# Ranking minibinder variants against a ribosomal-protein-serine acetyltransferase

The target is a ribosomal-protein-serine acetyltransferase from Actinomycetes.

Target sequence: MAHLSLDALPPTLPTRIPGVSLRVLTSADSAEYRALLRANRAHLTRHGDFTDQVGASAEEIEEELAHPGEKERAYGIRLHGTLVGRVGIIAVAPPHYGLGYWLAQNATGHGRASAACAALVESASAVLGATDMFAGVTHGNDSSAALLRRLGFTPVAEFPTYTRFRLALTPPGRQGPRALRP

Starting binder: MLENIRYFAREEYRDNPAQVEEILEAFEALSPEEQERLDRKIKNVLARRSEAEAREILELIARGEVEKINVYLI

Structure prediction before any mutation:
């Protein structure tokens, strides 16, 4: 079966939390995005995951957001219109996709990262026919591991510095306890 | 330690020890700062992207084309 490109995903997605929405990042967002990364340097570099982004020049950030490539789509997480984080999907080997996120420190603790991830996963299932979501969690990052477990991810592989998690998704249109016809 | 590149190179090319040696020799010739950056980058690519992209990074290292790896900010 041919799989749709990531461009089939809506450019804006609501989440279950009022005031929290996802909007595709573009180069118009680059200054705001870089400012947020730099304001959260210690928080985002604790485990090394975002060290390269935090250290990137304005030109590098603008280039990344202007030309993200065909295998990645990243959304800004917006709280009442203000950028507070990022959630992204990677076309590893459709229908298998990768998931990554970060949230500014002052926006944590209210379920917003979980709501953002859930919204993107649900859209990937409905629009792209995603059957598997994967995420890597650096060892010691217990908050991300806990978030993924709450979303139904389970660990499937161990590596020297990170754990791979997987979420299996129900195909759209299949009858079952949660699949109802319109 | 700089364990992600060594681990992945040895696992990915375990049937080709000469290729592993070539990659690791090129990697070890880089400055310590570049070694730390690239080890961090390969871990992030493996954790959040794909093994195919991680192989591309190893091959760029072996060819001395590490400037092309900067496109992998994530």
């Amino acid at each position: 079966m041919a799989h749709l490109s990531l461009d089939a995903l809506p450019p804006t997605l609501p989440t279950r939390i009022p005031g929290v929405s996802l909007r595709v990042l573009t180069s118009a967002d680059s200054a705001e995005y870089r400012a947020l990364l730099r304001a959260n340097r210690a928080h985002l570099t604790r485990h090394g995951d975002f060290t390269d982004q935090v250290g990137a020049s304005a030109e590098e950030i603008e280039e990344e957001l202007a030309h993200p490539g065909e295998k990645e789509r990243a959304y800004g997480i917006r709280l009442h219109g203000t950028l507070v984080g990022r959630v992204g999907i990677i076309a590893v080997a459709p229908p298998h996709y990768g998931l990554g996120y970060w949230l500014a420190q002052n926006a944590t603790g209210h379920g917003r990262a979980s709501a953002a991830c859930a919204a993107l996963v649900e859209s990937a299932s409905a629009v792209l026919g995603a059957t598997d979501m994967f995420a890597g969690v650096t060892h010691g990052n217990d908050s991300s591991a806990a978030l993924l477990r709450r979303l139904g991810f389970t660990p499937v592989a161990e590596f020297p510095t990170y754990t791979r998690f997987r979420l299996a998704l129900t195909p759209p249109g299949r009858q079952g306890p949660r699949a109802l016809r319109p | 330690m700089l364990e992600n590149i060594r681990y992945f190179a040895r696992e990915e090319y375990r049937d080709n020890p000469a290729q592993v040696e070539e990659i690791l020799e090129a990697f070890e010739a880089l400055s310590p700062e570049e070694q730390e950056r690239l080890d961090r980058k390969i871990k992030n690519v493996l954790a959040r992207r794909s093994e195919a992209e991680a192989r591309e990074i190893l091959e760029l290292i072996a060819r001395g084309e590490v400037e092309k790896i900067n496109v992998y900010l994530i």

However plausible they look, all structures and binding effects here are computed, not measured.

## E3D and Y7Q

In the binder's first helix, E3 rests against target P160 and T161, and Y7 against target F159 and P160. Mutating both gives a candidate predicted to bind far more weakly than the start, which remains the incumbent. No reliable pose emerges; the smaller side chains may cover this patch poorly.

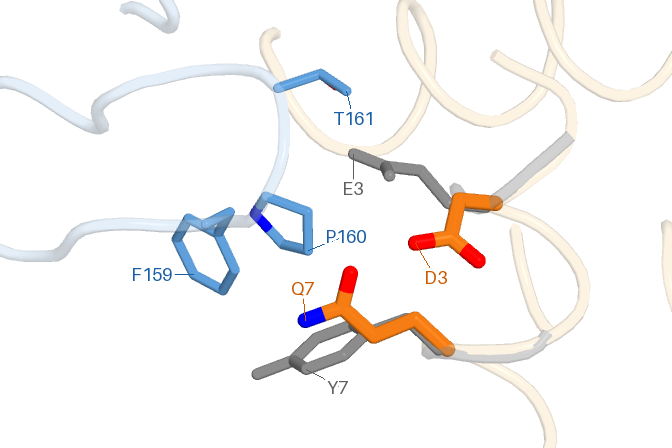
E3D and Y7Q on the incumbent's pose, with old side chains gray, new ones orange, and target F159, P160 and T161 blue. Only one of the repeated predictions is pictured each time, with dashes for its possible hydrogen bonds; the text follows the consensus of the predictions, so the two can differ.

## N4S and Y7R

Binder N4 hydrogen-bonds to target T161, next to where Y7 meets target F159 and P160. This pair is predicted to diminish binding sharply. The model cannot place the candidate with confidence. Serine may fall short of the threonine, and arginine may suit a nonpolar patch less well than an aromatic ring.

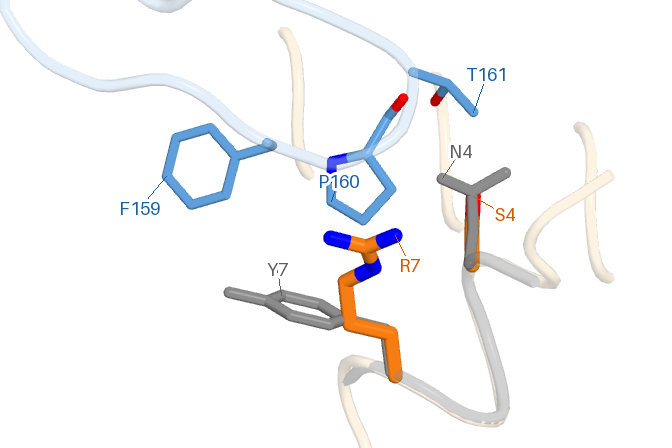
N4S and Y7R overlaid on the incumbent's pose beside target F159, P160 and T161.

## K43R and N44A

In the third helix, K43 forms a salt bridge with target D49, hydrogen-bonds to target T138 and touches target Y162. Binder N44 bonds to the backbone of that same aspartate. The candidate is a much poorer predicted binder, with no dependable pose. Either mutation could disrupt this polar network.

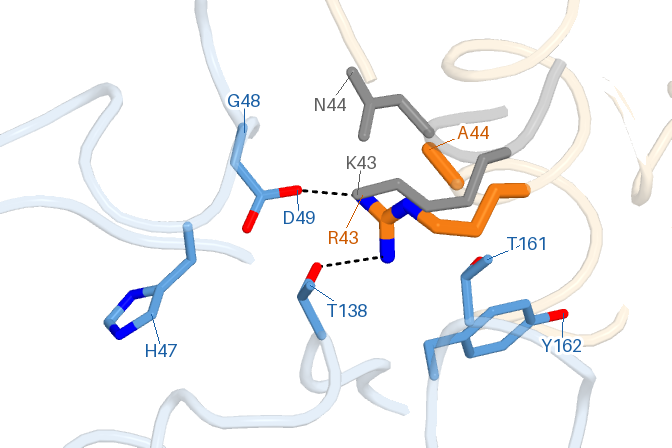
K43R and N44A near target D49, T138 and Y162.

## R40Q and R49D

R40, on the third helix, pairs with target D52, while R49 in the following loop pairs with target E72. With both replaced, the design is predicted to bind far worse. Its placement is uncertain, but removing positive charges and adding a negative one probably suits this acidic surface badly.

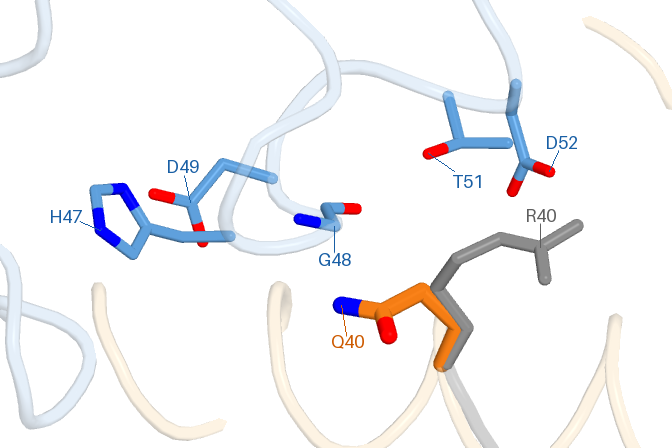
R40Q on the incumbent's pose near target G48, T51 and D52.

## E3L

This candidate changes only E3, which lies against target P160 and T161. It is expected to be a much weaker binder and has no convincing pose. Leucine could pack too, so the contacts alone do not explain the loss.

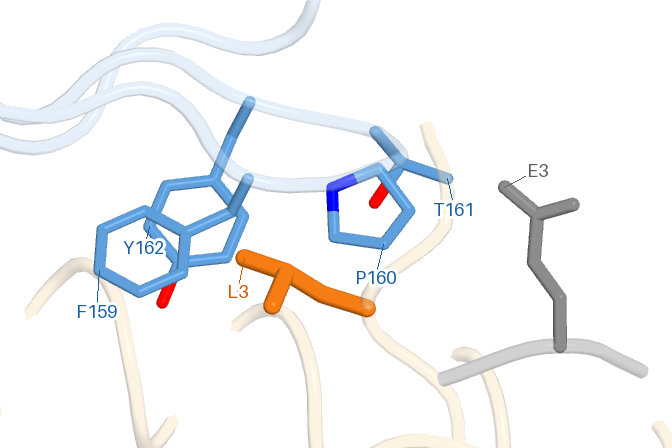
E3L on the incumbent's pose beside target P160 and T161.

## K41F and N44R

On the third helix, K41 makes a salt bridge to target D52, and N44 bonds to the backbone of target D49. Predicted binding falls steeply, leaving the pose unresolved. The lost salt bridge or crowding by the long arginine could be responsible.

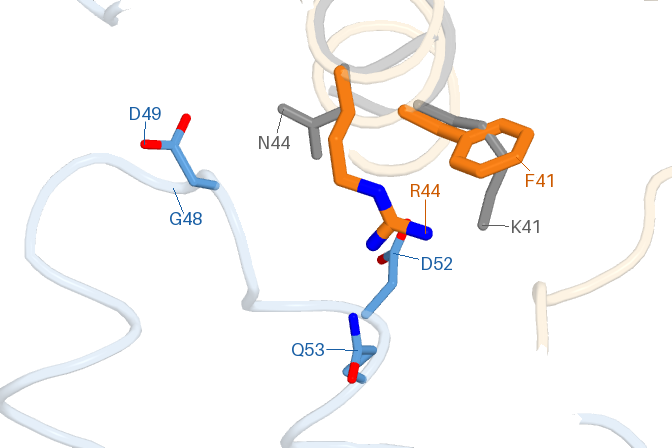
K41F and N44R on the incumbent's pose near target D49 and D52.

## R37Y and R49K

R37, also on the third helix, only grazes target D52; R49 pairs with target E72. The candidate is predicted to bind much more weakly and cannot be placed reliably. Perhaps R37's charge helps at a distance, or lysine cannot reproduce R49's geometry.

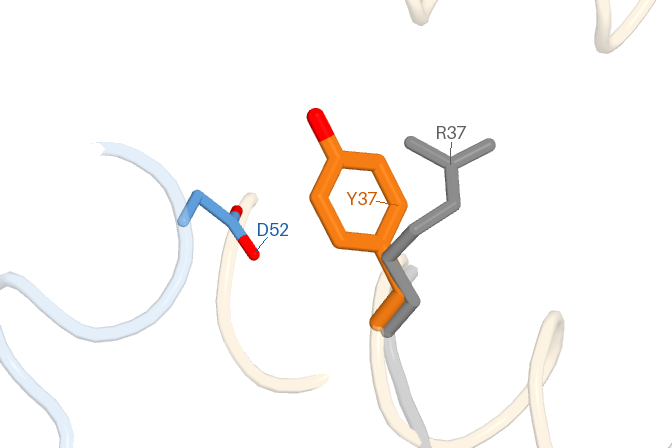
R37Y on the incumbent's pose beside target D52.

## K41Y and I74L

K41 pairs with target D52, and the C-terminal I74 leans on target E72 and R86. Together these mutations are predicted to diminish binding greatly. Without a trustworthy pose, the lost charge is a plausible cause, though the leucine may contribute.

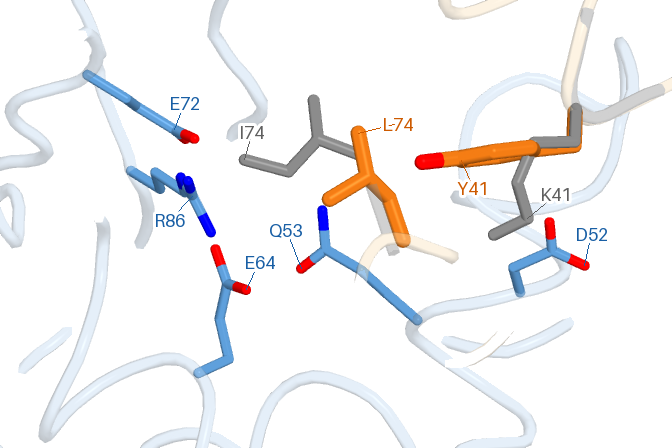
K41Y and I74L on the incumbent's pose near target D52, E72 and R86.

## K43L

Here K43, which contacts target D49, T138 and Y162, changes alone. The result is a far poorer predicted binder with no settled pose. Leucine offers hydrocarbon but neither a charge nor a side-chain hydrogen bond, suggesting that lysine's amino group matters.

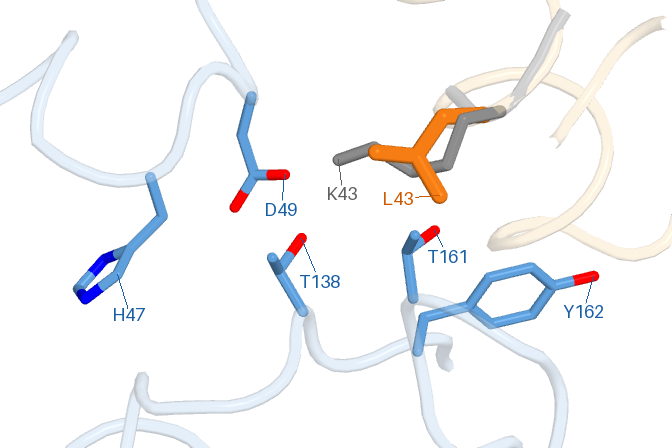
K43L on the incumbent's pose among target D49, T138 and Y162.

## R48E

At the end of the third helix, R48 bonds to the backbone of target D49 and lies against target F50. Reversing its charge is predicted to diminish binding, though less severely than the earlier mutations. The pose is uncertain. Glutamate cannot donate that hydrogen bond and may be repelled by nearby target acids.

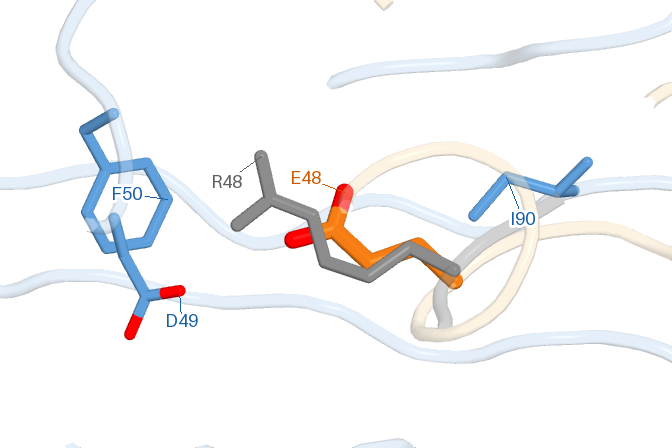
R48E near target D49, F50 and I90.

## K41L

This mutation isolates K41, the partner of target D52. The candidate is predicted to bind far worse, again without a reliable pose. Phenylalanine, tyrosine and leucine all remove the charge here, so lost electrostatic attraction would fit all three results.

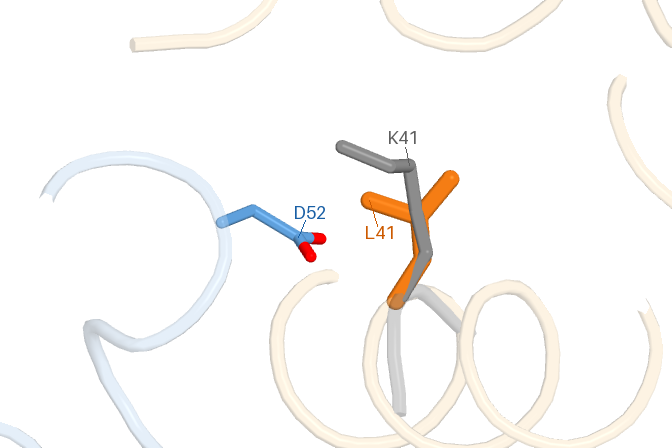
K41L on the incumbent's pose beside target D52.

## A47M and I74F

A47, in the third helix, touches target Y162 and shares a backbone hydrogen bond with target G136. I74 rests on target E72 and R86. The candidate is predicted to bind far more tightly and becomes the incumbent.

M47 now lies across target G136, V137 and Y162, while F74 contacts target R86. Methionine plausibly fills space that alanine leaves empty, although this pair cannot separate the two effects.

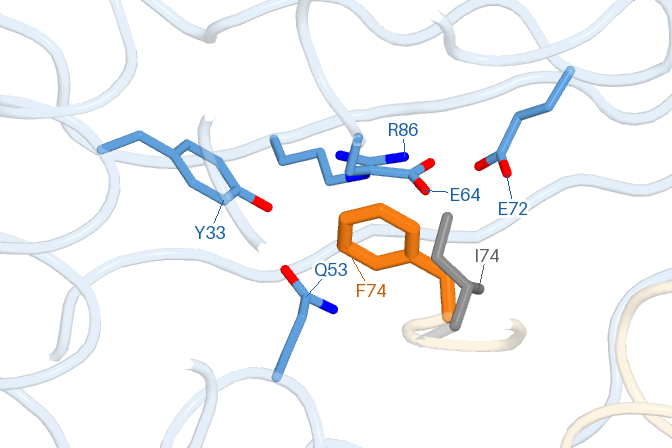
I74F near target Q53, E72 and R86.

## F74E

The newly installed F74 sits against target R86. With glutamate there, predicted binding is about the same, so the incumbent keeps F74.

E74 makes a backbone hydrogen bond to target Q53, while binder N44 loses its bond to target D49. Tolerance of such different chemistry suggests that the ring is dispensable at this stage, and hints that M47 matters more in the preceding gain.

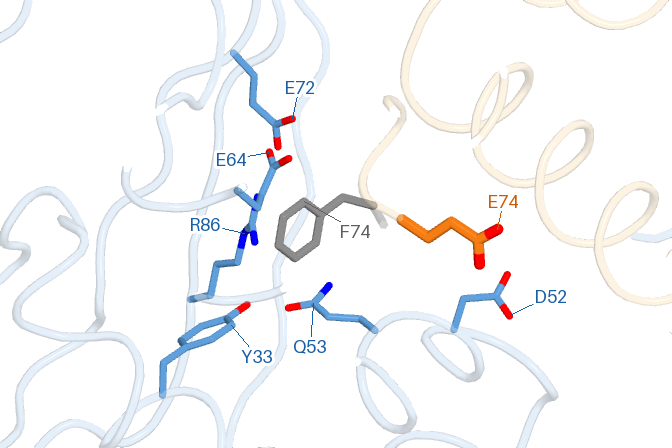
F74E near target Q53, E72 and R86.

## L73S

In the binder's tail, L73 touches target I61 and E64. The serine variant is expected to be a stronger binder and is carried forward.

S73 bonds through its backbone to target Q53. Binder N70 also gains a hydrogen bond to target E64, and binder Y72 settles against target D52 and A56. Removing the leucine may let the whole tail fit this polar surface better.

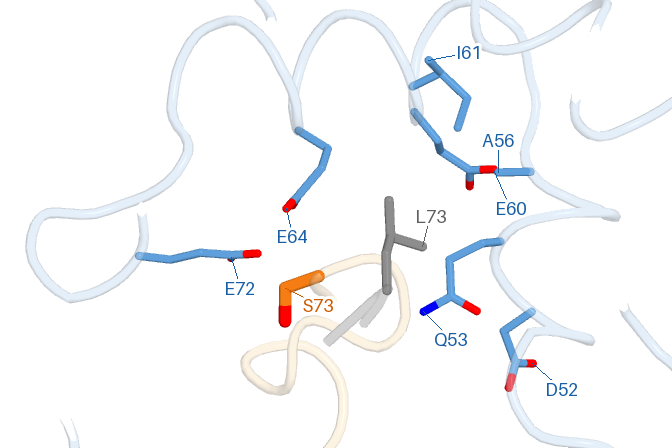
L73S near target Q53, I61 and E64.

## L46G and V71F

L46, in the third helix, rests on target Y162, while V71 in the tail just brushes target D52 and Q53. This pair is predicted to boost binding, and both mutations join the incumbent.

The G46 backbone hydrogen-bonds to target Y162 and R164, whereas F71 remains peripheral. Binder K43 gains a bond to the backbone of target H47, and binder Y72 and F74 reach target E64 and W102, respectively. Binder R48 leaves target F50. Glycine usually costs helix stability but may allow a closer approach here; neither mutation is tested alone.

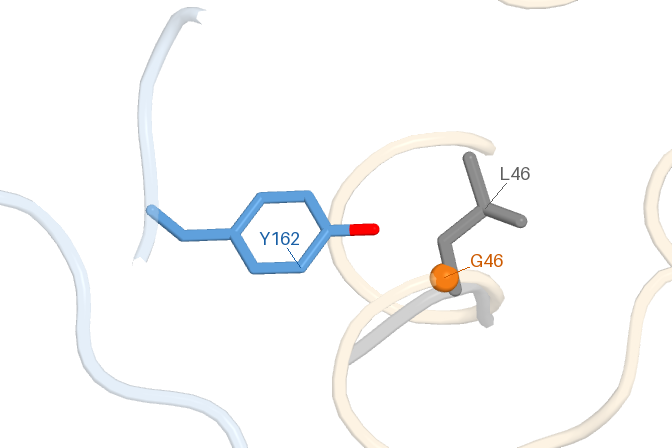
L46G beside target Y162.

## Y7I and M47Q

Y7 covers target F159 and P160. M47 contacts target G136, V137 and Y162, with a backbone bond to the glycine. Changing both yields a much poorer predicted binder, so the incumbent stays.

The pose shifts, neither new residue keeps a steady contact, and binder E3 and N4 lose their packing. The aromatic ring, the nonpolar methionine or both probably help seat the binder.

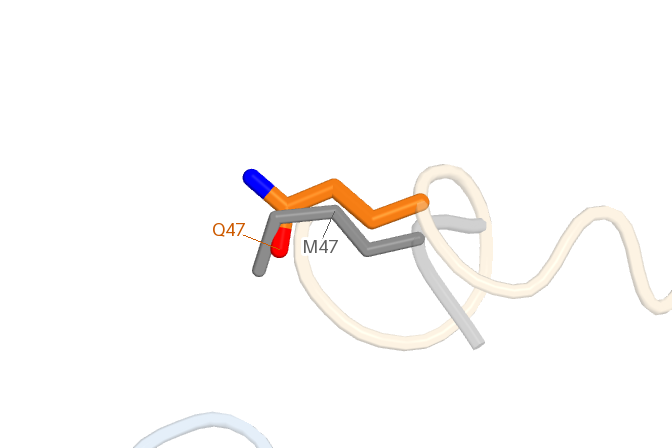
M47Q, with the incumbent laid onto the candidate's pose.

## N4Q and R49I

N4 touches and hydrogen-bonds to target T161; R49 pairs with target E72 and lies along target I90. The candidate is predicted to bind far more weakly and is not kept.

Q4 retains the hydrogen bond, but I49 merely grazes target V92. Binder K43 and N44 lose their bonds to the target backbone, although binder R48 picks up target I90. The missing salt bridge is a likely contributor, but N4Q may share responsibility.

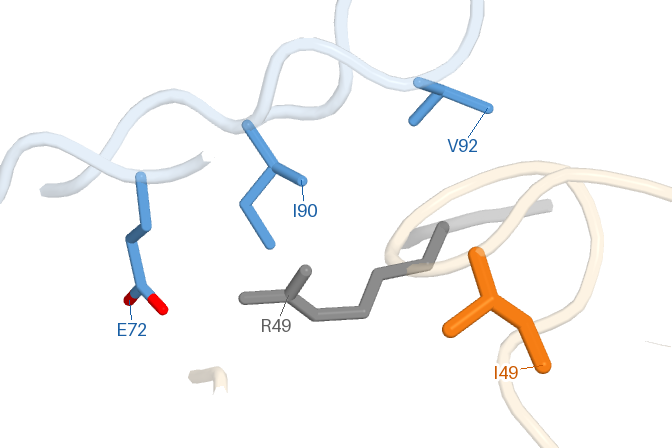
R49I near target E72, I90 and V92.

## The design with L46G, A47M, V71F, L73S and I74F

The best design carries these five mutations, has a confidently modelled interface and is predicted to bind far better than the start.

Final sequence: MLENIRYFAREEYRDNPAQVEEILEAFEALSPEEQERLDRKIKNVGMRRSEAEAREILELIARGEVEKINFYSF

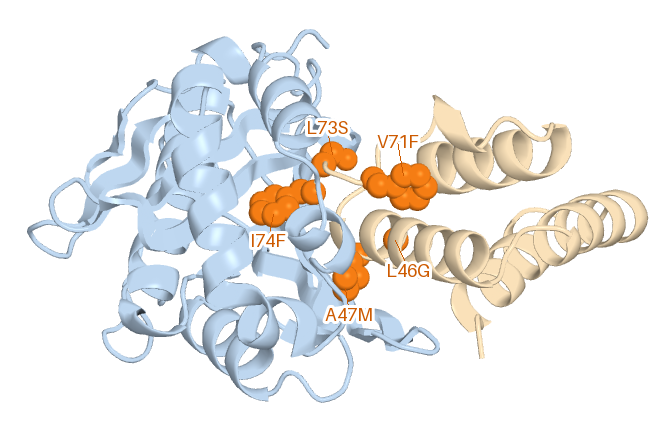
The final complex, with the target pale blue, the binder pale orange and side chains that differ from the start as orange spheres.

## What this target wants

The predictions favor positive charge along and just beyond the binder's third helix: R37 and R40 facing target D52, K43 facing target D49, and R49 facing target E72. Single mutations support keeping binder K41, K43 and R48, although K41's salt bridge is absent from the final model.

Near target G136 and Y162, they favor a tiny residue at binder position 46 and a long nonpolar one at 47, each seen only in a paired change. Binder E3, N4 and aromatic Y7 cover target F159 to T161. In the tail, small polar S73 is preferred to leucine and accompanies new contacts from binder N70 and Y72. Binder F74 ends up among target F50, I90 and W102, though glutamate is tolerated there in an earlier incumbent.

The predictions argue against swapping the interface lysines or E3 for hydrophobic residues, and against putting acids in place of the arginines at 48 and 49. Every candidate that alters binder N4, Y7, N44 or R49 also fares far worse in the models, though always alongside another mutation.